# A nanobody against a carboxymuconolactone decarboxylase-like protein

The target is a carboxymuconolactone decarboxylase-like domain-containing protein from Pseudomonadota. All structures and effects on binding described here are computed, not measured.

Target sequence: MEHNERMKRGFEVLKKMGRQDTMLNQKVLYPDVYDLSVGFLFGEIWTRPHLTLRERELITLAANIATARPNGTHSHYRSAKHIGITKEEIMEVIIHVGMYAGWPALAHAVLQYTEVLEEDAAKERSKKKTTRGSRKTK

Starting nanobody, numbered sequentially: EVQLVESGGGLVQAGGSLRLSCAASGSSVIIYVVGWYRQAPGKQRVVVASILIGDITGYSNSVKGRFTISRDNAKNTVYLQMNSLKPEDTAVYYCWLYTRRDINYWGQGTQVTVSS

Folding the sequences together gives this model.
């Protein structure tokens, strides 16, 4: 697959996941990682047949939960929400994976998902406060 | 919660300089990457420069050698020094912050207009 074609495909996948803006910083900081991330991972692997975008996101969450990754899982909880995977479905993934990966992996995933939920709720509260406060030069 | 406020934009003649500032305020967050993006009329928003917590910086090819990104951690502020400005640098410039928990924060933007 030509470089430009796989980069374009990867960008479309990232857009569907709500991540189109977050990957652009790698272009100037880590261009080789950017090419592999956008082009190979999202442009070639995530676009393979037989599994949907939703199924690939669930599998990615499962792998990250099972290995208790300290980084990278927060973005997938958010992209899961962006593509329509519900909170209840995410909790079912955490529970199910925990039965096979062990209780510490389950506990870690609950903590990370709680951080996502709390941070996103705080961001939404701040948007409402800023909108009301800026109406009168405040 | 984090708020980003850009300043320092304006009208400048080609060959001139501007210094953009981005002040971050609000709740404590774990900051991972800070950067500047720009959006020219009718075009997509593109990355201009980024800086990690340390001194690791990156620049788009169109601004390398002319723009310098820096930060002042004590003031929670990031700067973009823009030298040798060209008409094609005309855009709205956005401050952007990305946390280790994958949260994006954007400023409201500041207009930079470079006249020939």

The binder covers two patches. Its framework residues Y37, V47 and W106, CDR2 residues S50 and L52, and CDR3 residues W96 and Y98 lie against the target's D21 to Y30 stretch. The CDR3 segment R101 to N104 reaches a charged, helical surface formed by target H74, S75, R78, E115, E119 and K123. The starting design is the first reference.

## Trial 1

With G58W+R101W, the binder is predicted to hold the target far less firmly. In the reference, G58 of CDR2 grazes target V28 and L29, while R101 forms salt bridges with target E115 and E119. Tryptophan adds bulk at both sites and cannot keep those bridges. No reliable pose emerges to show which change matters.

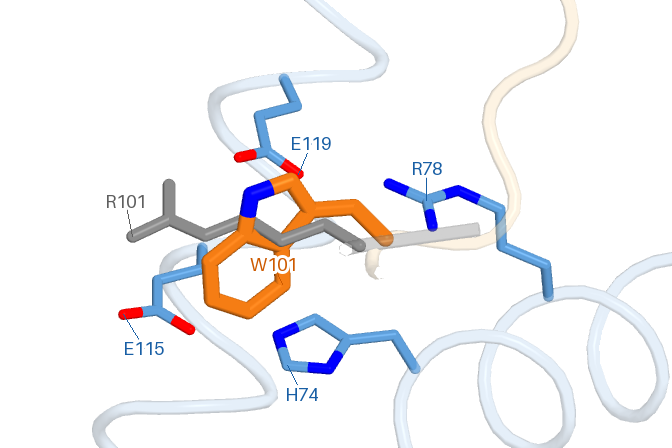
R101W, laid onto the earlier pose near target H74, R78, E115 and E119, with the old side chain gray, the new one orange and target residues blue. Dashes in these pictures mark polar contacts in a single prediction; a bond that most other predictions lack is treated as absent in the text.

## Trial 2

Where Y98Q+I103N is made, predicted affinity climbs. I103 lay against target R78, E119 and K123; asparagine stays against R78 and hydrogen-bonds to K123, plausibly suiting these charged surroundings better. Q98 only brushes target T22 and N25, where tyrosine rested on T22. The pair becomes the reference.

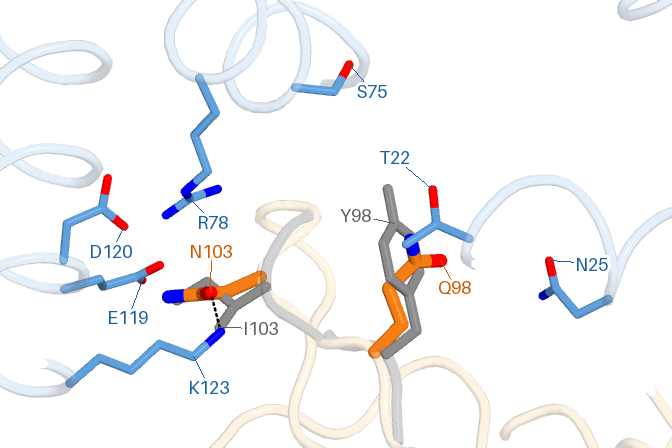
I103N and Y98Q, with target T22, N25, R78 and K123.

## Trial 3

Applied to this binder, R101L+N104V is predicted to be strongly detrimental. Leucine cannot reproduce arginine's salt bridges to target E115 and E119. N104 touched target T22 and bonded through its backbone to K123. The variant has no dependable pose, so blaming the lost charge pairing is only an inference.

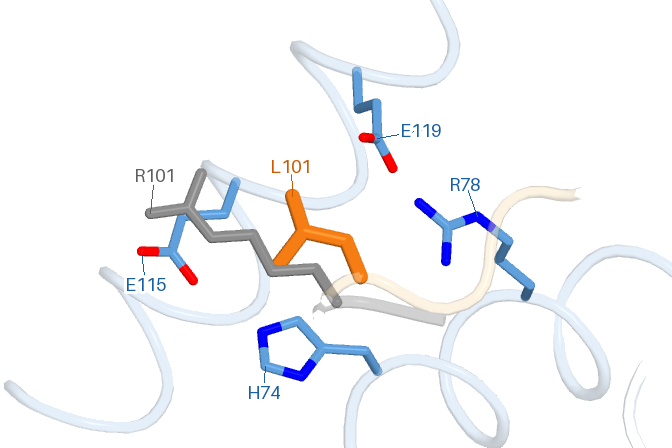
R101L, with target H74, R78, E115 and E119.

## Trial 4

With Y59I+N103Y, the modelled hold weakens. Position 59 of CDR2 skims target V28 either way. Y103 hydrogen-bonds to target D120 and the E119 backbone but gives up the bond to K123. Binder D102 also loses its bond to the target S75 backbone, suggesting that the ring disturbs the loop.

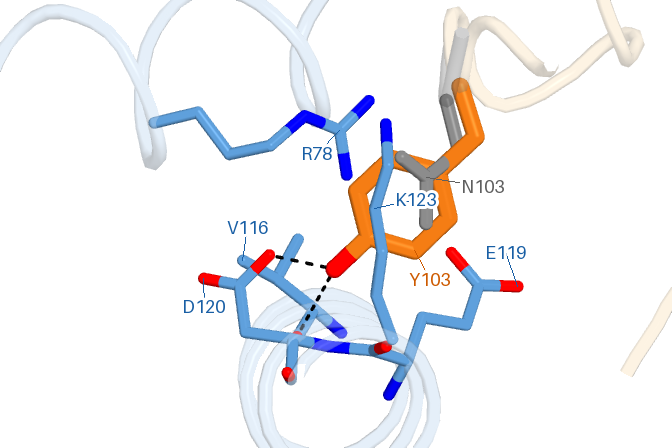
N103Y, with target R78, E119, D120 and K123.

## Trial 5

Where V33L+R101H is made, predicted affinity rises. Like arginine, H101 lies against target H74, E115 and E119 and bonds through its backbone to R78, but a hydrogen bond to E119 replaces the salt bridges. A compact polar ring may fit well enough to make them unnecessary. In CDR1, L33 grazes target N25 and L29 as valine did. Both changes enter the reference.

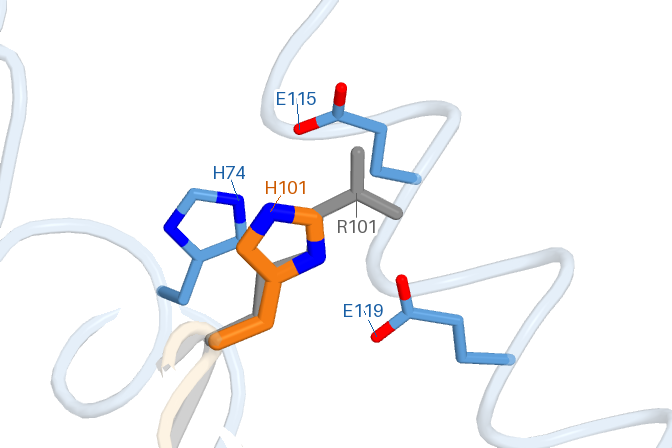
R101H, with target H74, E115 and E119.

## Trial 6

Applied here, I56Q+N103E+N104M is predicted to be very harmful to binding. Q56 in CDR2 adds a hydrogen bond to target Y30, and M104 keeps asparagine's contacts. E103 forms a salt bridge with target K123 but sits close to the acidic E119 and D120. Repulsion may outweigh the gains, and binder D102 again loses its bond to the S75 backbone.

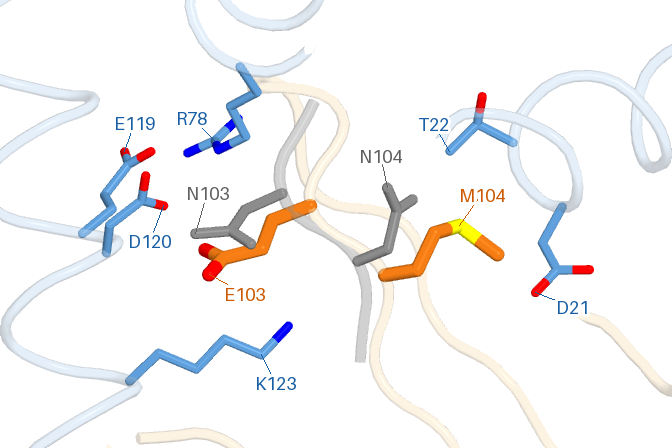
N103E and N104M, with target T22, R78, E119, D120 and K123.

## Trial 7

With V34M+D55G+I56R, the binder is predicted to hold the target more firmly. R56 keeps isoleucine's contact with target Y30 and adds a hydrogen bond to the L29 backbone, while binder L52 regains contact with L29. Positions 34 and 55 make no lasting target contact, so R56 is the likeliest contributor, though indirect effects are possible. All three join the reference.

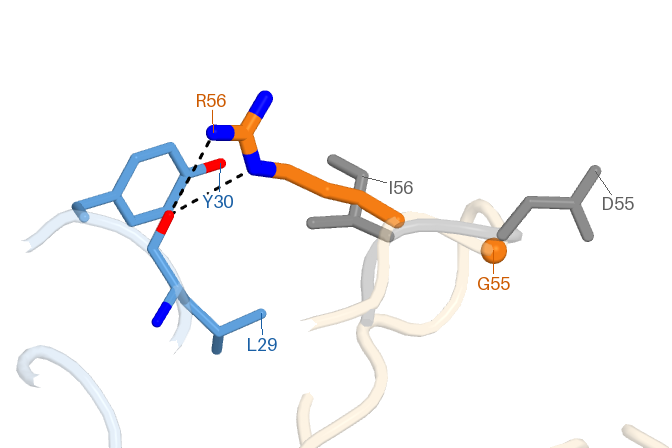
I56R and D55G, with target L29 and Y30.

## Trial 8

Where R56I+H101R is made, computed affinity slips. Both changes restore starting residues. R101 recovers its salt bridges to target E115 and E119, but I56 loses the L29 backbone bond and the Y30 contact. The bridges do not rescue this combination, and the reference stays.

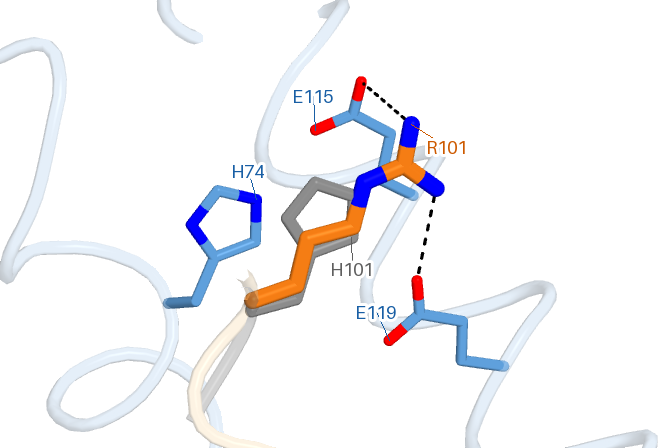
H101R, with target H74, E115 and E119.

## Trial 9

Applied to this binder, V29E+Y59W+H101Y is predicted to be strongly detrimental. Y101 keeps target H74 and R78 but loses E115 and E119, and neighboring D102 loses H74 and the S75 backbone bond. The larger ring may unseat the loop. Binder position 29 in CDR1 gives up a faint contact with target E119, while W59 still only skims V28.

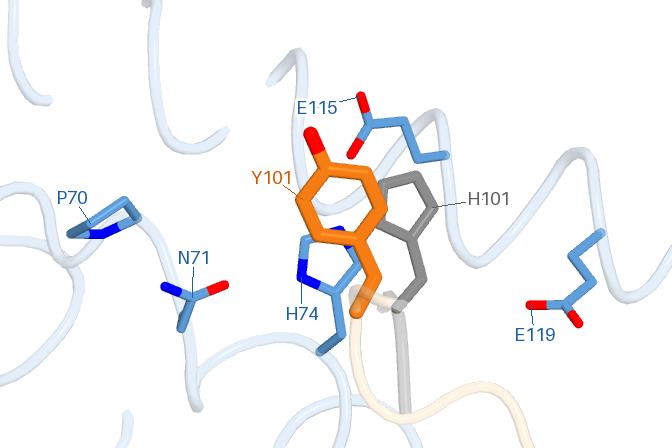
H101Y, with target H74, E115 and E119.

## Trial 10

With L33E+Y105E, the predicted grip loosens. E33 moves from leucine's light contact to a hydrogen bond with target N25 and closer contact with L29. In CDR3, E105 replaces tyrosine's packing against target K123 with a salt bridge. These gains may not repay stripping water from the carboxylates, and binder N103 loses contact with target R78.

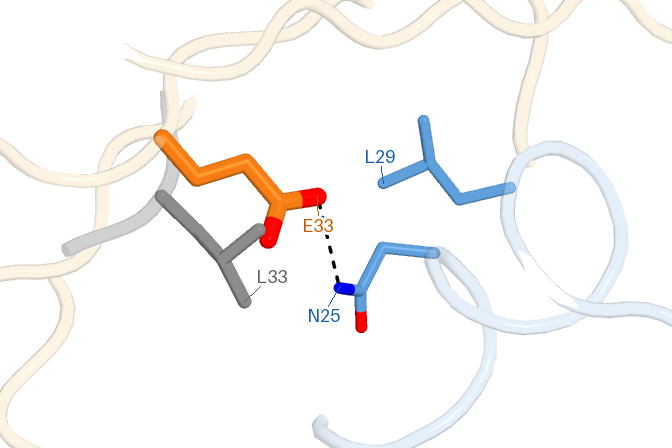
L33E, with target N25 and L29.

## Trial 11

Where G58R+H101Y is made, predicted affinity falls sharply. A long side chain replaces glycine beside target V28 and L29, and a larger ring replaces the histidine bonded to target E119. Crowding at either site is possible, but the variant cannot be placed reliably enough to tell.

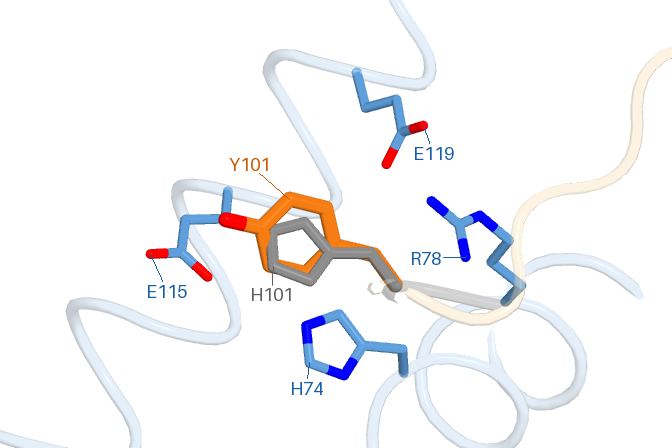
H101Y, with target H74, R78, E115 and E119.

## Trial 12

Applied here, S50R+R100M is predicted to impair binding severely. S50 rested against target L29; arginine instead reaches L24, N25 and V28 and bonds to the L24 backbone. Binder Y37 loses target L24 and W106 loses D21, so the added bulk may displace the framework. Position 100 in CDR3 remains marginal at target N71.

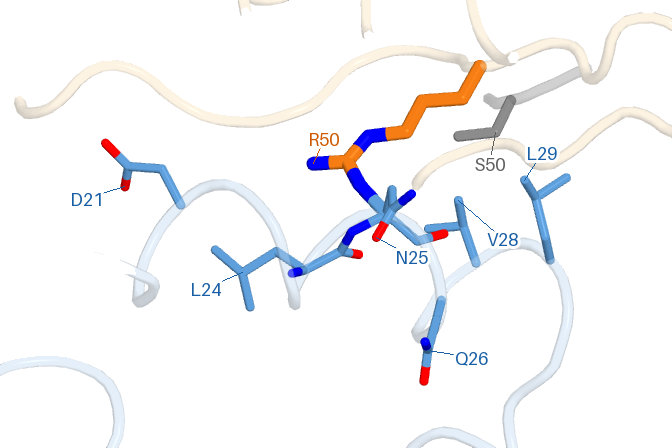
S50R, with target D21, L24, N25, V28 and L29.

## Trial 13

With S50W+H101N, the modelled hold is much weaker. Tryptophan may crowd the spot where serine meets target L29, and asparagine may be too short to cover target H74, E115 and E119 as histidine does. Without a trustworthy pose, both ideas remain tentative.

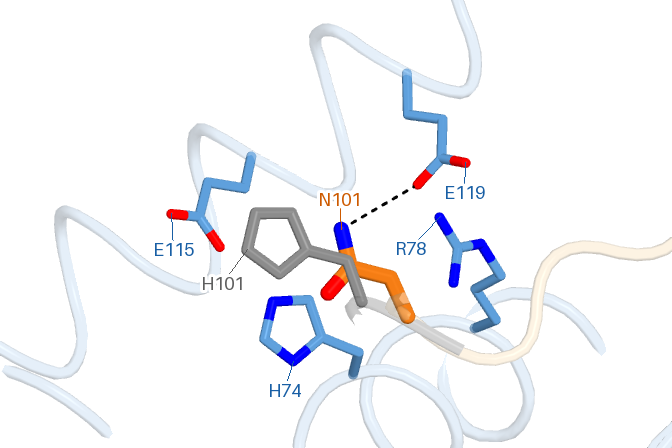
H101N, with target H74, R78, E115 and E119.

## Trial 14

Where R100N+N103Q is made, predicted affinity drops. In the current reference, N103 touches target R78 and hydrogen-bonds to D120 and K123, all of which glutamine preserves. N100 loses only a faint contact with target N71. The contacts do not explain the decline.

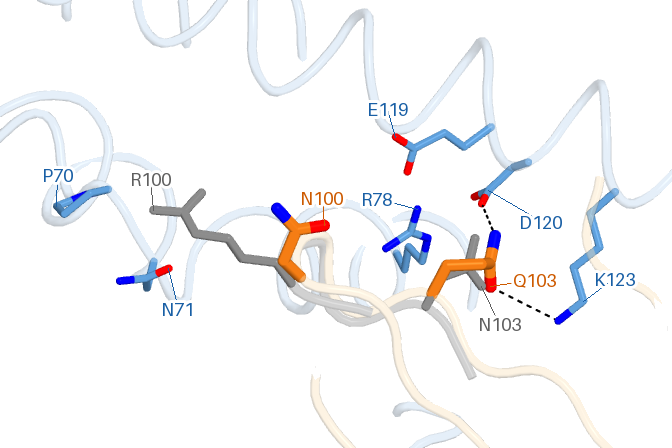
N103Q and R100N, with target N71, R78, D120 and K123.

## Trial 15

Applied to this binder, S50G+G58R is predicted to be strongly detrimental. G50 loses serine's contact with target L29. R58 reaches much further than glycine, bonding to the target V28 and L29 backbones and touching P31. However, binder R56 loses its L29 bond, and both R56 and L52 lose target Y30. The new arginine appears to displace existing contacts.

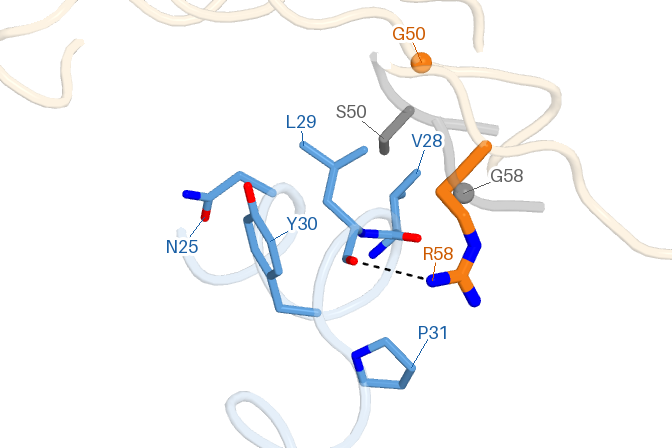
G58R and S50G, with target V28, L29, Y30 and P31.

## Trial 16

With L33Y+N103K, the binder is expected to hold less firmly. Y33 gains a hydrogen bond to target Q26 and closer contact with L29. K103 touches target R78 and E119 but loses the bonds to D120 and K123, while binder H101 loses E115 and E119. A long cation may sit poorly near R78 and K123.

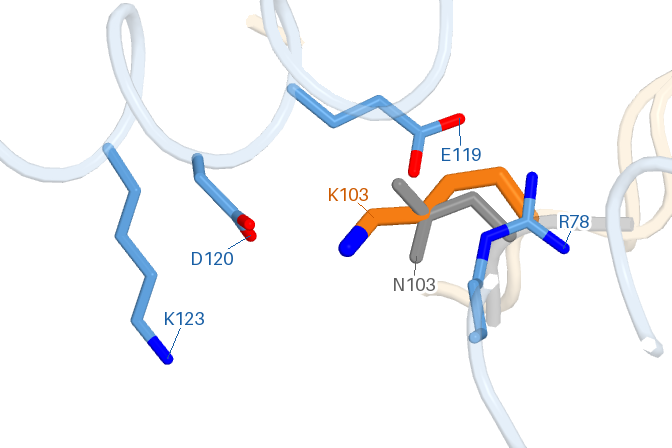
N103K, with target R78, E119, D120 and K123.

## Trial 17

Where G58D+Q98N+D102T is made, predicted affinity falls steeply. D58 brings charge beside the nonpolar target V28 and L29, and N98 shortens a residue that only grazed T22. T102 replaces the aspartate that met target H74 and bonded to the S75 backbone. No credible pose is available to separate these effects.

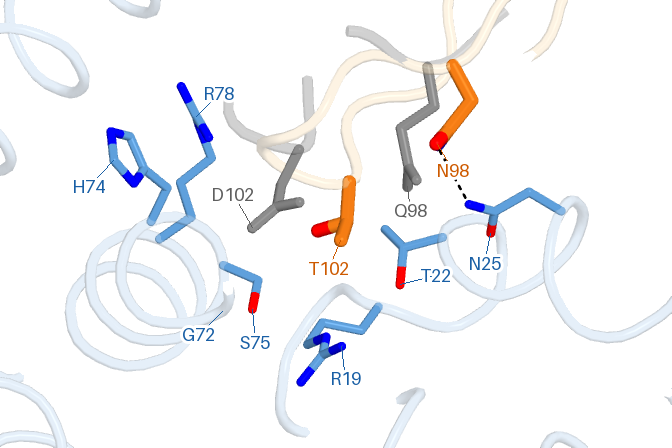
D102T and Q98N, with target T22, H74, S75 and R78.

## The final design

The best design is the reference from trial 7, carrying V33L+V34M+D55G+I56R+Y98Q+R101H+I103N. It is predicted to bind far better than the start, with moderate confidence in the modelled interface.

Final sequence: EVQLVESGGGLVQAGGSLRLSCAASGSSVIIYLMGWYRQAPGKQRVVVASILIGGRTGYSNSVKGRFTISRDNAKNTVYLQMNSLKPEDTAVYYCWLQTRHDNNYWGQGTQVTVSS

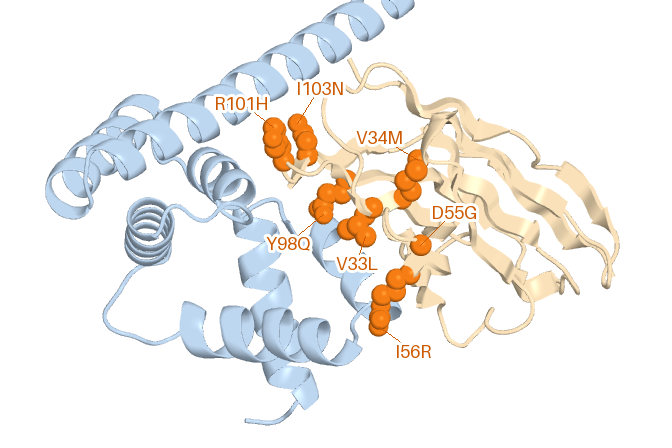
The final complex, with the target pale blue, the binder pale orange and side chains that differ from the start as orange spheres.

## What this target wants

Every trial combines changes, so preferences at single positions are inferences.

On the charged patch, the predictions favor compact polar side chains in CDR3: H101 against target H74, E115 and E119, D102 at H74 and S75, and N103 bonding to D120 and K123. Binder N104 and Y105 also engage K123. Arginine is workable at 101, whereas tryptophan, tyrosine, leucine and asparagine appear only in much poorer designs. At 103, designs with charged or larger replacements for asparagine all fare worse.

On the D21 to Y30 stretch, the predictions favor keeping the binder's Y37, V47, L52, W96 and W106 as a largely hydrophobic surface. They also favor a small serine at 50, glycine at 58, and an arginine at 56 that can lie against target Y30 and bond to the L29 backbone.

The changes to avoid are bulk at 50 or 58, an acid at 103 beside target E119 and D120, and new hydrogen bonds or salt bridges that come at the cost of neighboring contacts.